A surface that mixes nonpolar side chains, exposed backbone and charged groups poses a threefold problem: a binder has to cover the nonpolar patches, replace the water it strips from polar atoms, and accommodate the charges. The site studied here, on a bacterial NlpC/P60 domain-containing protein, was of this kind.

Target sequence: MSWINDYLTVPYVDGGRDMHGFDCWGLVRDVLHRQFNTPLLESFGHVCPDDKPLLTDSYLQVVPDFLPGSCNPGAVACGFRGDCLIHVGIVINNGQTQILHTGRQYGKPLLTSPRAFRRLFQRCEFFYYECDLKNLSQQA

Starting minibinder, 66 residues: SAEFEEMLKKVDPKASLSELQETLMSMFASLTGLPEDFSVEGLSPEDRALFLKYHRQFWNYVRANQ

Structure prediction before any mutation:
Amino acid sequence: MSWINDYLTVPYVDGGRDMHGFDCWGLVRDVLHRQFNTPLLESFGHVCPDDKPLLTDSYLQVVPDFLPGSCNPGAVACGFRGDCLIHVGIVINNGQTQILHTGRQYGKPLLTSPRAFRRLFQRCEFFYYECDLKNLSQQA
Amino acid sequence: SAEFEEMLKKVDPKASLSELQETLMSMFASLTGLPEDFSVEGLSPEDRALFLKYHRQFWNYVRANQ
């Protein structure tokens, strides 16, 4: 898909939230919004990727809006070490199921098979945005 | 439901994330009569909507009690 190629050229930037630079959550958030019609989710731009307690707290803030599921396009792939969320990617269809993710160690986004992605972490979970904005409004 | 809220009060919000997820799944299975190994993807539309409601309540409780 041509849209995937556009993301593959965007450099890794800590706290990056647009096409000038992304970190791992910034990339996932943008793809969810532009490609999967998810509302633009909380930025957490102040959270350092190396501060694992703050990253996990940010996870807890959004998890009520996501449902667990299988590794299919539109899912957020979450890599854990114990209780620490240490990495995120987005599951996409590029002729086959792949995970689009970026990281400081890579410098730019890459496509990884689900099997290869799961091998990077002690535990890998997949979540789908299933909340309706109307339901969130009513609950608030 | 009141049954769900009573069960929720017994949940240790500081348990591991995987234990918490398992607890939520078990609570939902108990309330609905589904097998404990049900999948969210396999739920009827009605059960999926109900799961989302309880899922949100559960994780809001966990987050609020950190």
């Amino acid at each position: 898909m041509s849209w995937i190629n556009d993301y593959l050229t965007v450099p890794y930037v800590d706290g990056g939230r647009d096409m000038h630079g992304f970190d791992c959550w910034g990339l996932v958030r943008d793809v969810l919004h532009r490609q999967f019609n998810t509302p633009l989710l909380e930025s957490f731009g102040h959270v350092c990727p190396d501060d694992k307690p703050l990253l996990t707290d940010s996870y807890l803030q959004v998890v009520p809006d996501f449902l667990p599921g299988s590794c299919n396009p539109g899912a957020v792939a979450c890599g854990f070490r114990g209780d620490c969320l240490i990495h995120v990617g987005i599951v996409i269809n590029n002729g086959q199921t792949q995970i689009l993710h970026t990281g400081r160690q890579y410098g730019k986004p890459l496509l990884t098979s689900p099997r290869a992605f799961r091998r990077l972490f002690q535990r890998c979970e997949f979540f789908y945005y299933e909340c309706d904005l109307k339901n969130l409004s009513q609950q608030a | 439901s009141a049954e769900f809220e009573e069960m929720l009060k017994k949940v240790d919000p500081k348990a591991s994330l995987s234990e918490l997820q398992e607890t939520l799944m078990s609570m939902f299975a108990s309330l609905t009569g589904l097998p404990e190994d049900f999948s969210v993807e396999g739920l009827s539309p009605e059960d999926r909507a109900l799961f989302l409601k309880y899922h949100r309540q559960f994780w809001n409780y966990v987050r609020a009690n950190q």

All structures and all judgments of binding below came from computation, not from experiment. Each design was made from, and compared with, the best one so far, called the parent.

## Design 1: R48N and W59V

In the binder's third helix, Trp59 lay against target Leu60, Val63 and Pro64, while Arg48 grazed Leu67. The double mutant ranked lower than the parent. It could not be placed reliably on the target. Valine probably covered less of the nonpolar patch than the indole ring had, although the two mutations were not separated.

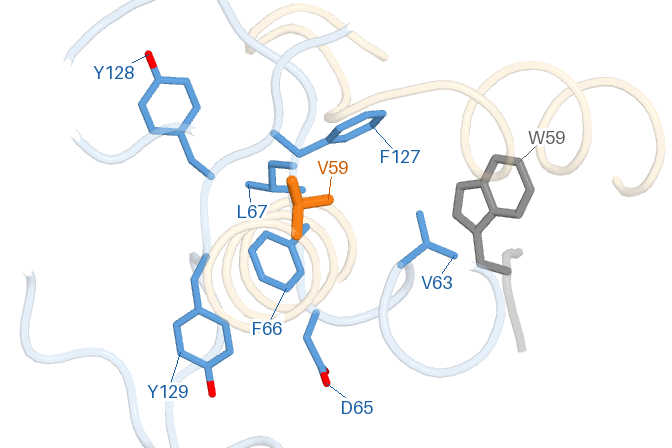
W59V overlaid on the parent's pose near target Val63 and Leu67, with the old side chain gray, the new one orange and target residues blue. Each close-up shows one of several predicted models, with close polar atoms joined by dashes; only those that persist from model to model count as bonds in the text.

## Design 2: L17K

Binder Leu17, in the second helix, contacted target Tyr59, Phe80 and Asp83, and its backbone hydrogen-bonded to Asp83. The predicted effect of lysine was negative, and no dependable complex emerged. A charged amine may have been costly to bury beside aromatic rings.

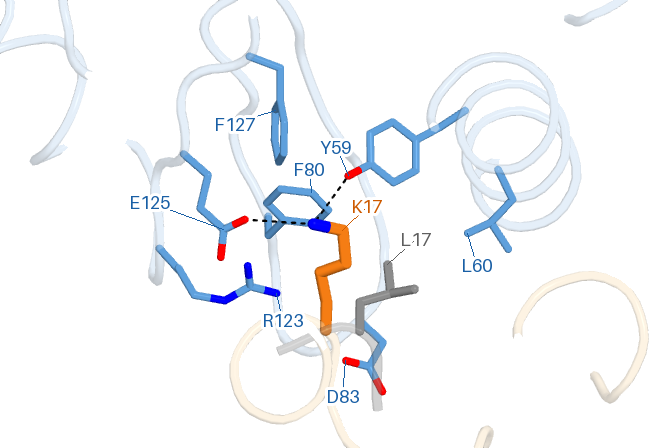
L17K with target Tyr59, Phe80 and Asp83.

## Design 3: L17N

The same leucine, with its aromatic contacts, was replaced by a neutral amide. This design also ranked lower, and its binding mode was uncertain. Taken with the lysine result, this suggested a need for nonpolar surface at binder position 17.

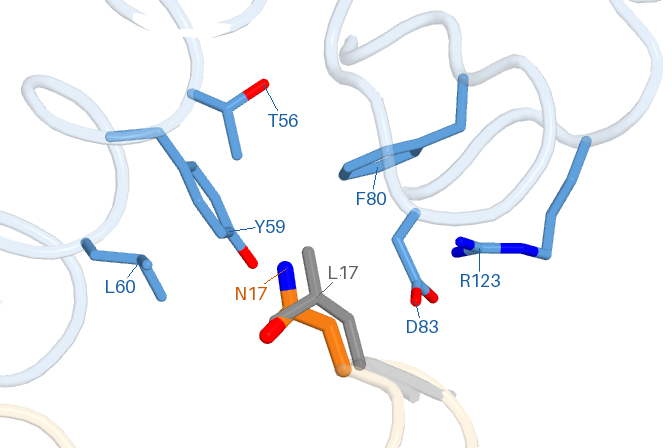
L17N with target Tyr59, Leu60, Phe80 and Asp83.

## Design 4: S16A and S18E

Binder Ser16, in a loop, brushed target Asp83, and Ser18 rested against target Arg123. The pair had a positive predicted effect and was carried forward. Glu18 kept the Arg123 contact and added a salt bridge, whereas Ala16 remained marginal. Elsewhere, binder Leu52 and His55 gained contact with target Leu133, and His55 stopped packing against Phe66. Charge pairing was the likeliest explanation, but neither mutation was tested alone.

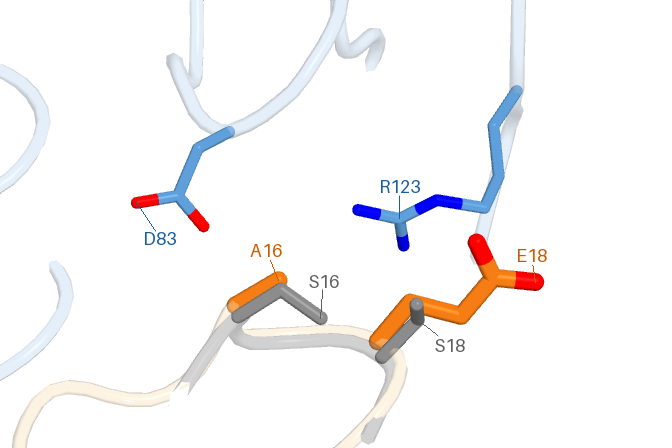
S18E and S16A with target Asp83 and Arg123.

## Design 5: A16R, R48I, H55L and R63T

In the parent, binder Ala16 skimmed target Asp83, Arg48 paired with Glu130, and Arg63 lay on Leu60 and Gln61, bonding to the latter's backbone. Binder His55 hydrogen-bonded to the backbone of target Val63 and Phe66 and touched Pro64, Leu67 and Leu133. The mutant ranked far lower and yielded no trustworthy pose. Removing several polar interactions at once plausibly contributed.

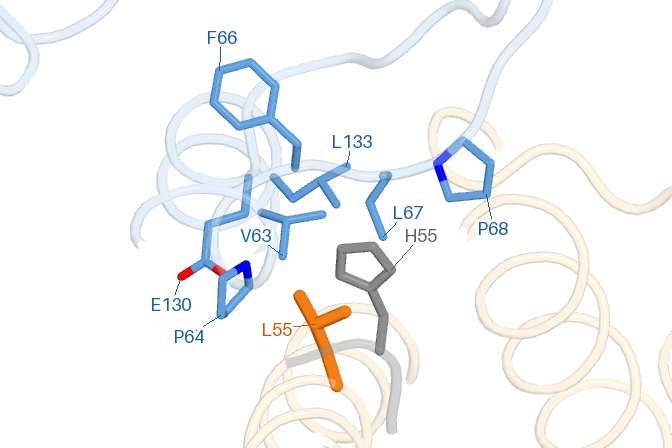
H55L with target Val63, Pro64, Phe66 and Leu67.

## Design 6: K53F and V62I

Binder Lys53 and Val62 made only glancing contact with target Leu136 and Leu60, respectively. Their replacement had a negative predicted effect. Neither new side chain engaged the target consistently, and binder His55 traded packing on Leu133 for Phe66. The added nonpolar bulk apparently found nothing to cover.

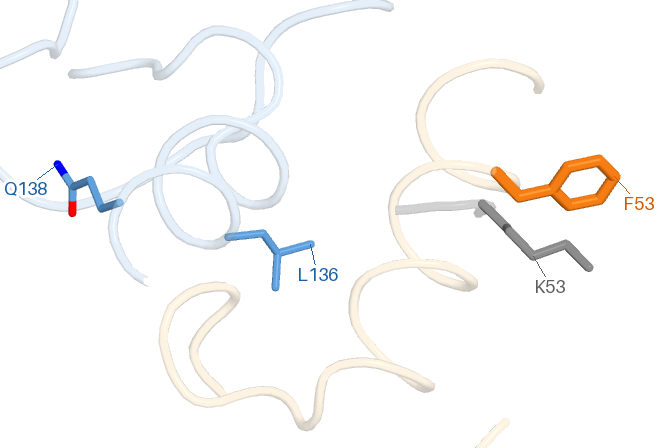
K53F with target Leu136 and Gln138.

## Design 7: H55N

Binder His55, which bonded to the target backbone amid Pro64, Leu67 and Leu133, was now mutated alone. The design ranked far higher and became the parent. Asn55 hydrogen-bonded to the backbone of target Val63, Pro64 and Phe66 while still touching Leu67. Binder Arg48 and Phe51 gained packing on Leu67 and Pro68, respectively, and Arg63 reached the backbone of target Leu60, although Leu133 contacts were lost. The compact amide probably suited this stretch of backbone better than an imidazole ring, letting the helix settle closer.

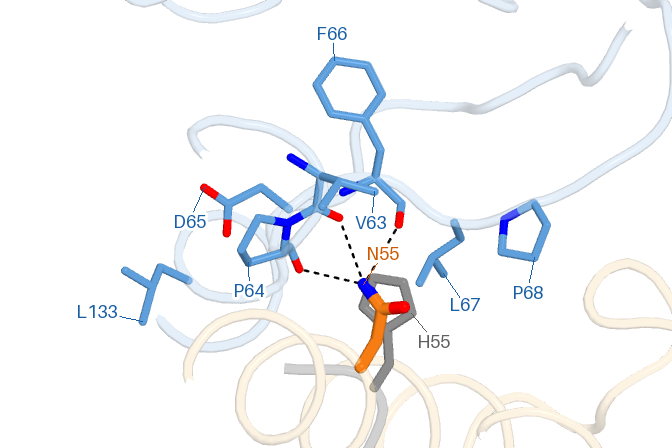
H55N with target Val63, Pro64, Phe66 and Leu67.

## Design 8: R63E

Binder Arg63 lay across target Leu60 and Gln61 and hydrogen-bonded to their backbone. Reversing its charge gave a lower-ranking design. Glu63 retained only the packing on Leu60, as might be expected of a carboxylate, which cannot donate hydrogen bonds to backbone carbonyls.

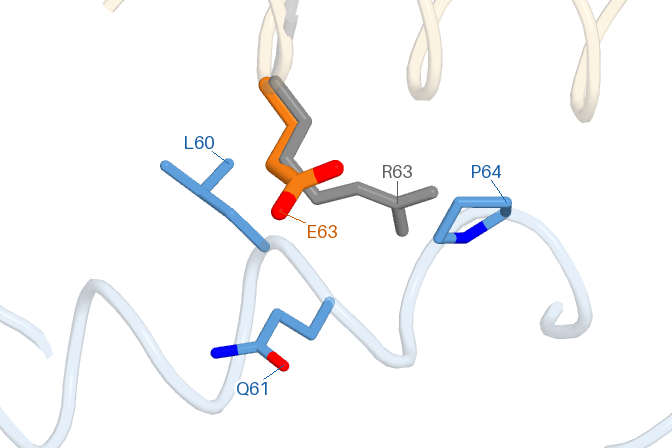
R63E with target Leu60, Gln61 and Pro64.

## Design 9: A16P, L17V, V62I and R63Y

Binder Ala16 and Val62 were peripheral, but Leu17 engaged target Tyr59 and Asp83, and Arg63 engaged Leu60 and Gln61. The predicted effect was strongly negative. With no reliable complex, the cause remained open. Proline could have constrained the adjacent backbone, valine had less reach than leucine, and tyrosine was a poor mimic of arginine.

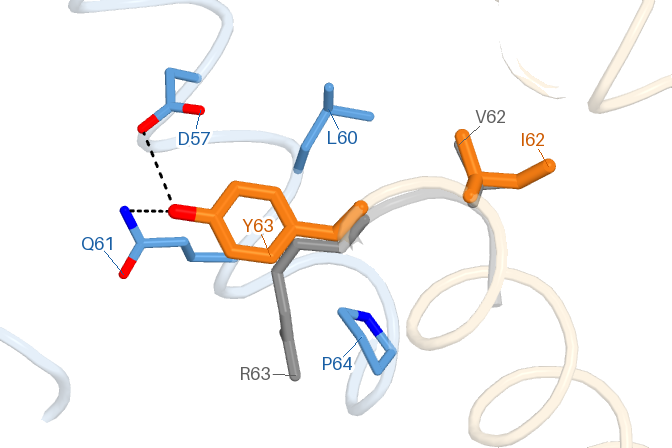
R63Y and V62I with target Leu60, Gln61 and Pro64.

## Design 10: L50A and N60E

Binder Leu50 had no persistent target contact, and Asn60 touched target Pro64. This design ranked below the parent. Glu60 still met Pro64, and binder Met25 gained contact with Pro68. However, binder Asn55 and Arg63 lost their bonds to the backbone of target Val63 and Leu60, respectively, and Arg48 lost its packing on Leu67. An extra acid near target Asp65, or poorer packing within the binder, may have been responsible.

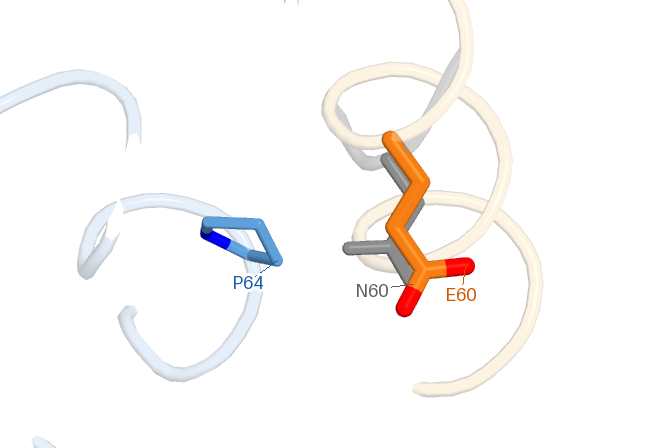
N60E with target Pro64.

## Design 11: E41N

From a binder loop, Glu41 lay against target Gly69 and Ser70 and hydrogen-bonded to both the backbone and side chain of Ser70. The mutation had a large negative predicted effect. Asn41 held no lasting target contact; binder Arg48 also lost packing on Leu67, while Met25 gained it on Pro68. The shorter, neutral side chain seemed unable to reach and anchor the target loop.

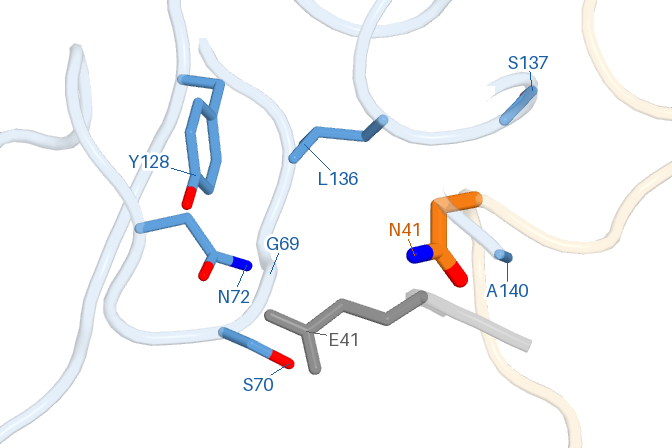
E41N with target Gly69, Ser70 and Tyr128.

## Design 12: L34I, L52A, Q57E and N60L

Binder Leu52 contacted target Leu67, Glu130 and Asp132, and Asn60 met Pro64, whereas Leu34 and Gln57 had no regular target partners. The predicted effect was positive, and all four mutations passed into the next parent. Ala52 kept the Leu67 and Glu130 contacts, binder Leu60 sat on Pro64, and Ile34 and Glu57 stayed off the interface. Binder Gln21 and Met25 gained contact with Pro68. Lost were the binder's Arg48 salt bridge to Glu130, Asn55 bond to Val63 and Arg56 packing on Pro64. Leucine may have suited the proline ring better, and alanine may have eased crowding, but no mutation could be credited individually.

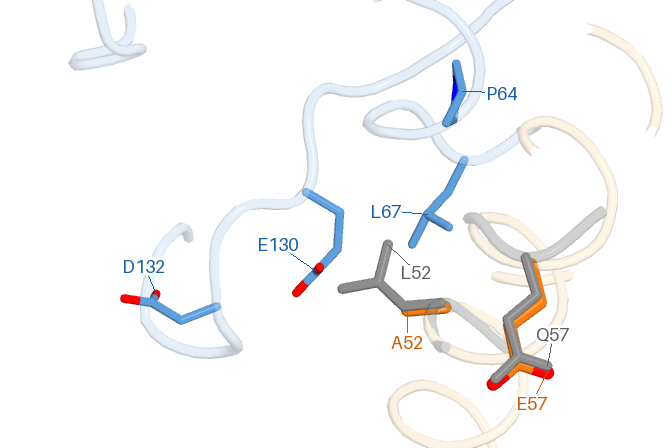
L52A and Q57E with target Pro64, Leu67, Glu130 and Asp132.

## Design 13: E18K, E41P, R48L and R63Q

Binder Glu18 paired with target Arg123, Glu41 now bonded to Tyr128 as well as Ser70, Arg48 grazed Leu67, and Arg63 bonded to the Gln61 backbone. The resulting design ranked far below the parent. No credible pose was obtained, plausibly because several separate polar anchors were altered together.

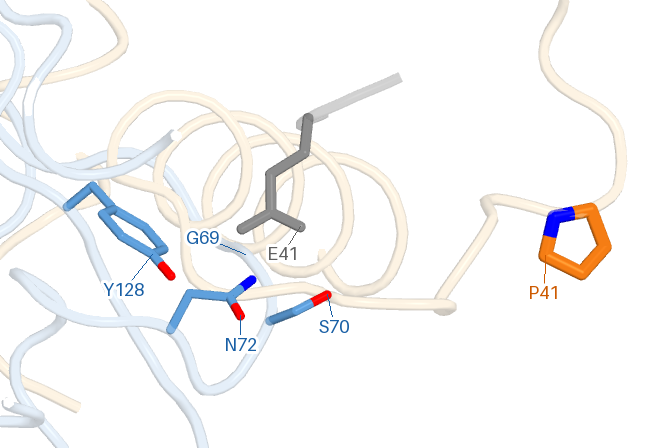
E41P overlaid on the parent's pose, with target Gly69, Ser70 and Tyr128.

## Design 14: Q21F and E41L

Binder Gln21 touched target Pro68, and Glu41 linked Ser70 and Tyr128. Making both nonpolar had a strongly negative predicted effect and left the binder's placement unresolved. Leucine's side chain could not accept hydrogen bonds, which fitted the E41N result, although phenylalanine might also have interfered.

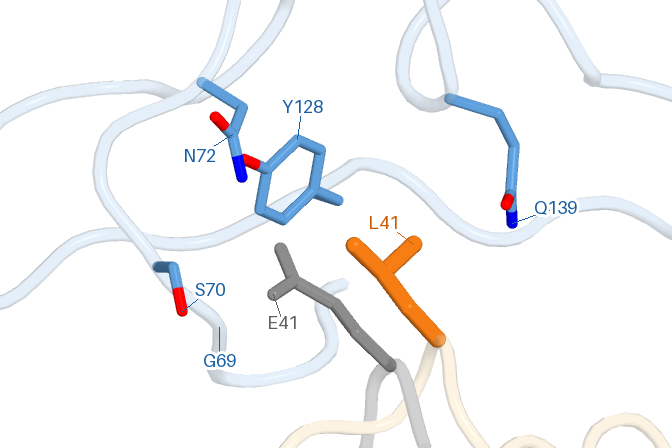
E41L overlaid on the parent's pose, with target Ser70, Asn72 and Tyr128.

## Design 15: E18K and V40A

Binder Glu18 formed the salt bridge to target Arg123, and Val40 covered Leu67 and Pro68. The mutant ranked lower. Lys18 still touched Arg123 but without the bridge, and Ala40 kept Leu67 while exchanging packing on Pro68 for a backbone-to-backbone hydrogen bond. Binder Ser39 picked up Gly69 and Ser70, Glu41 packed against Tyr128, and Gln21 left Pro68. The new loop contacts apparently did not offset the adjacent like charges and reduced nonpolar coverage.

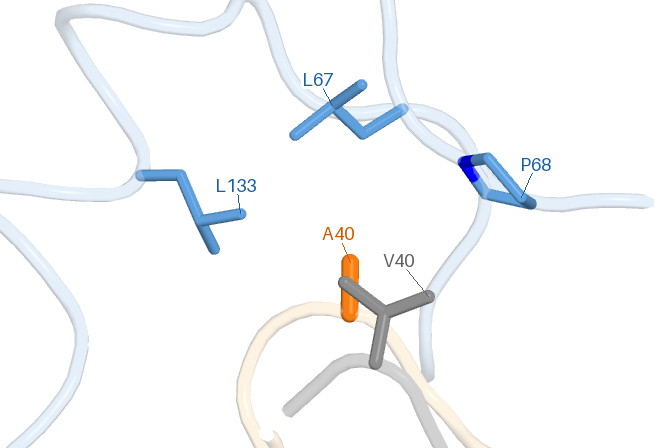
V40A with target Leu67, Pro68 and Leu133.

## Design 16: L17Q, E18K, R56Y and L60I

Binder Leu17 contacted target Tyr59 and Asp83, Glu18 paired with Arg123, Arg56 bridged Asp65 and Glu130, and binder Leu60 rested on Pro64. Together the mutations produced a design that ranked far lower and could not be positioned with confidence. Lost salt bridges and a polar residue at position 17 were plausible causes, though inseparable here.

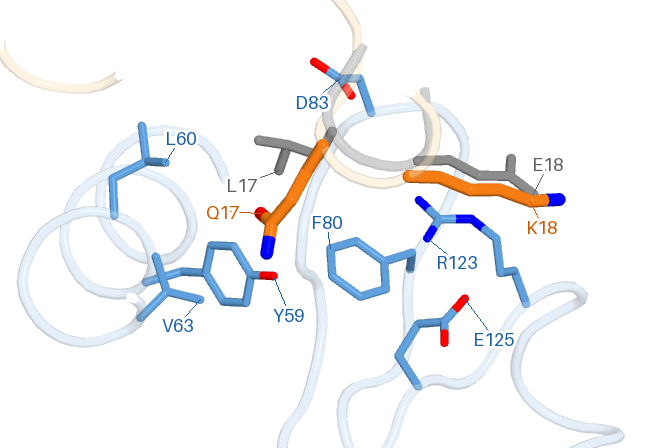
L17Q and E18K overlaid on the parent's pose, with target Tyr59, Asp83 and Arg123.

## The final design and the preferences of the site

Design 12 was the best overall. It carried S16A, S18E, L34I, L52A, H55N, Q57E and N60L, ranked far higher than the start, and had a confidently predicted interface.

Final sequence: SAEFEEMLKKVDPKAALEELQETLMSMFASLTGIPEDFSVEGLSPEDRALFAKYNREFWLYVRANQ

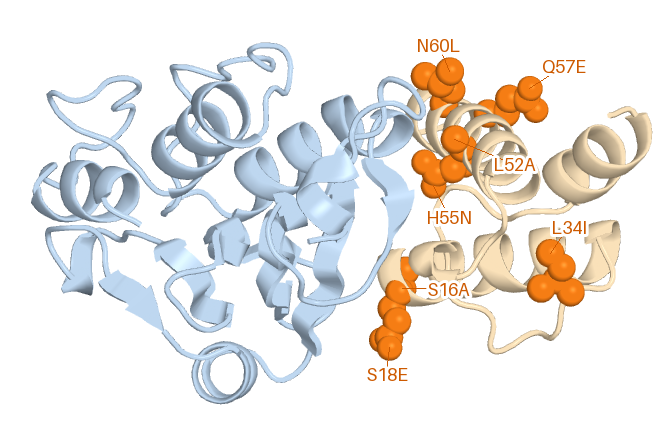
The final complex, with the target pale blue, the binder pale orange and side chains that differ from the start as orange spheres.

The predictions favored a binder that hydrogen-bonded to the target's exposed backbone. Single mutations supported a compact amide at binder position 55 for target Pro64 and Phe66, glutamate at 41 for Ser70, and arginine at 63 for Gln61. They also favored nonpolar leucine at 17, beside target Tyr59.

Evidence from combined mutations was less direct. It favored an acid at binder position 18 facing target Arg123, and arginine at 56 facing Asp65 and Glu130. Nonpolar coverage in the model came from binder Trp59 and Leu60 around target Pro64, and from binder Met25, Val40, Phe51 and Ala52 around target Leu67 and Pro68.

The predictions disfavored polar side chains at binder position 17, shorter or nonpolar ones at 41, and an acid at 63. Less certainly, they disfavored lysine at 18, smaller residues at 40 and 59, and extra nonpolar bulk at the peripheral positions 53 and 62.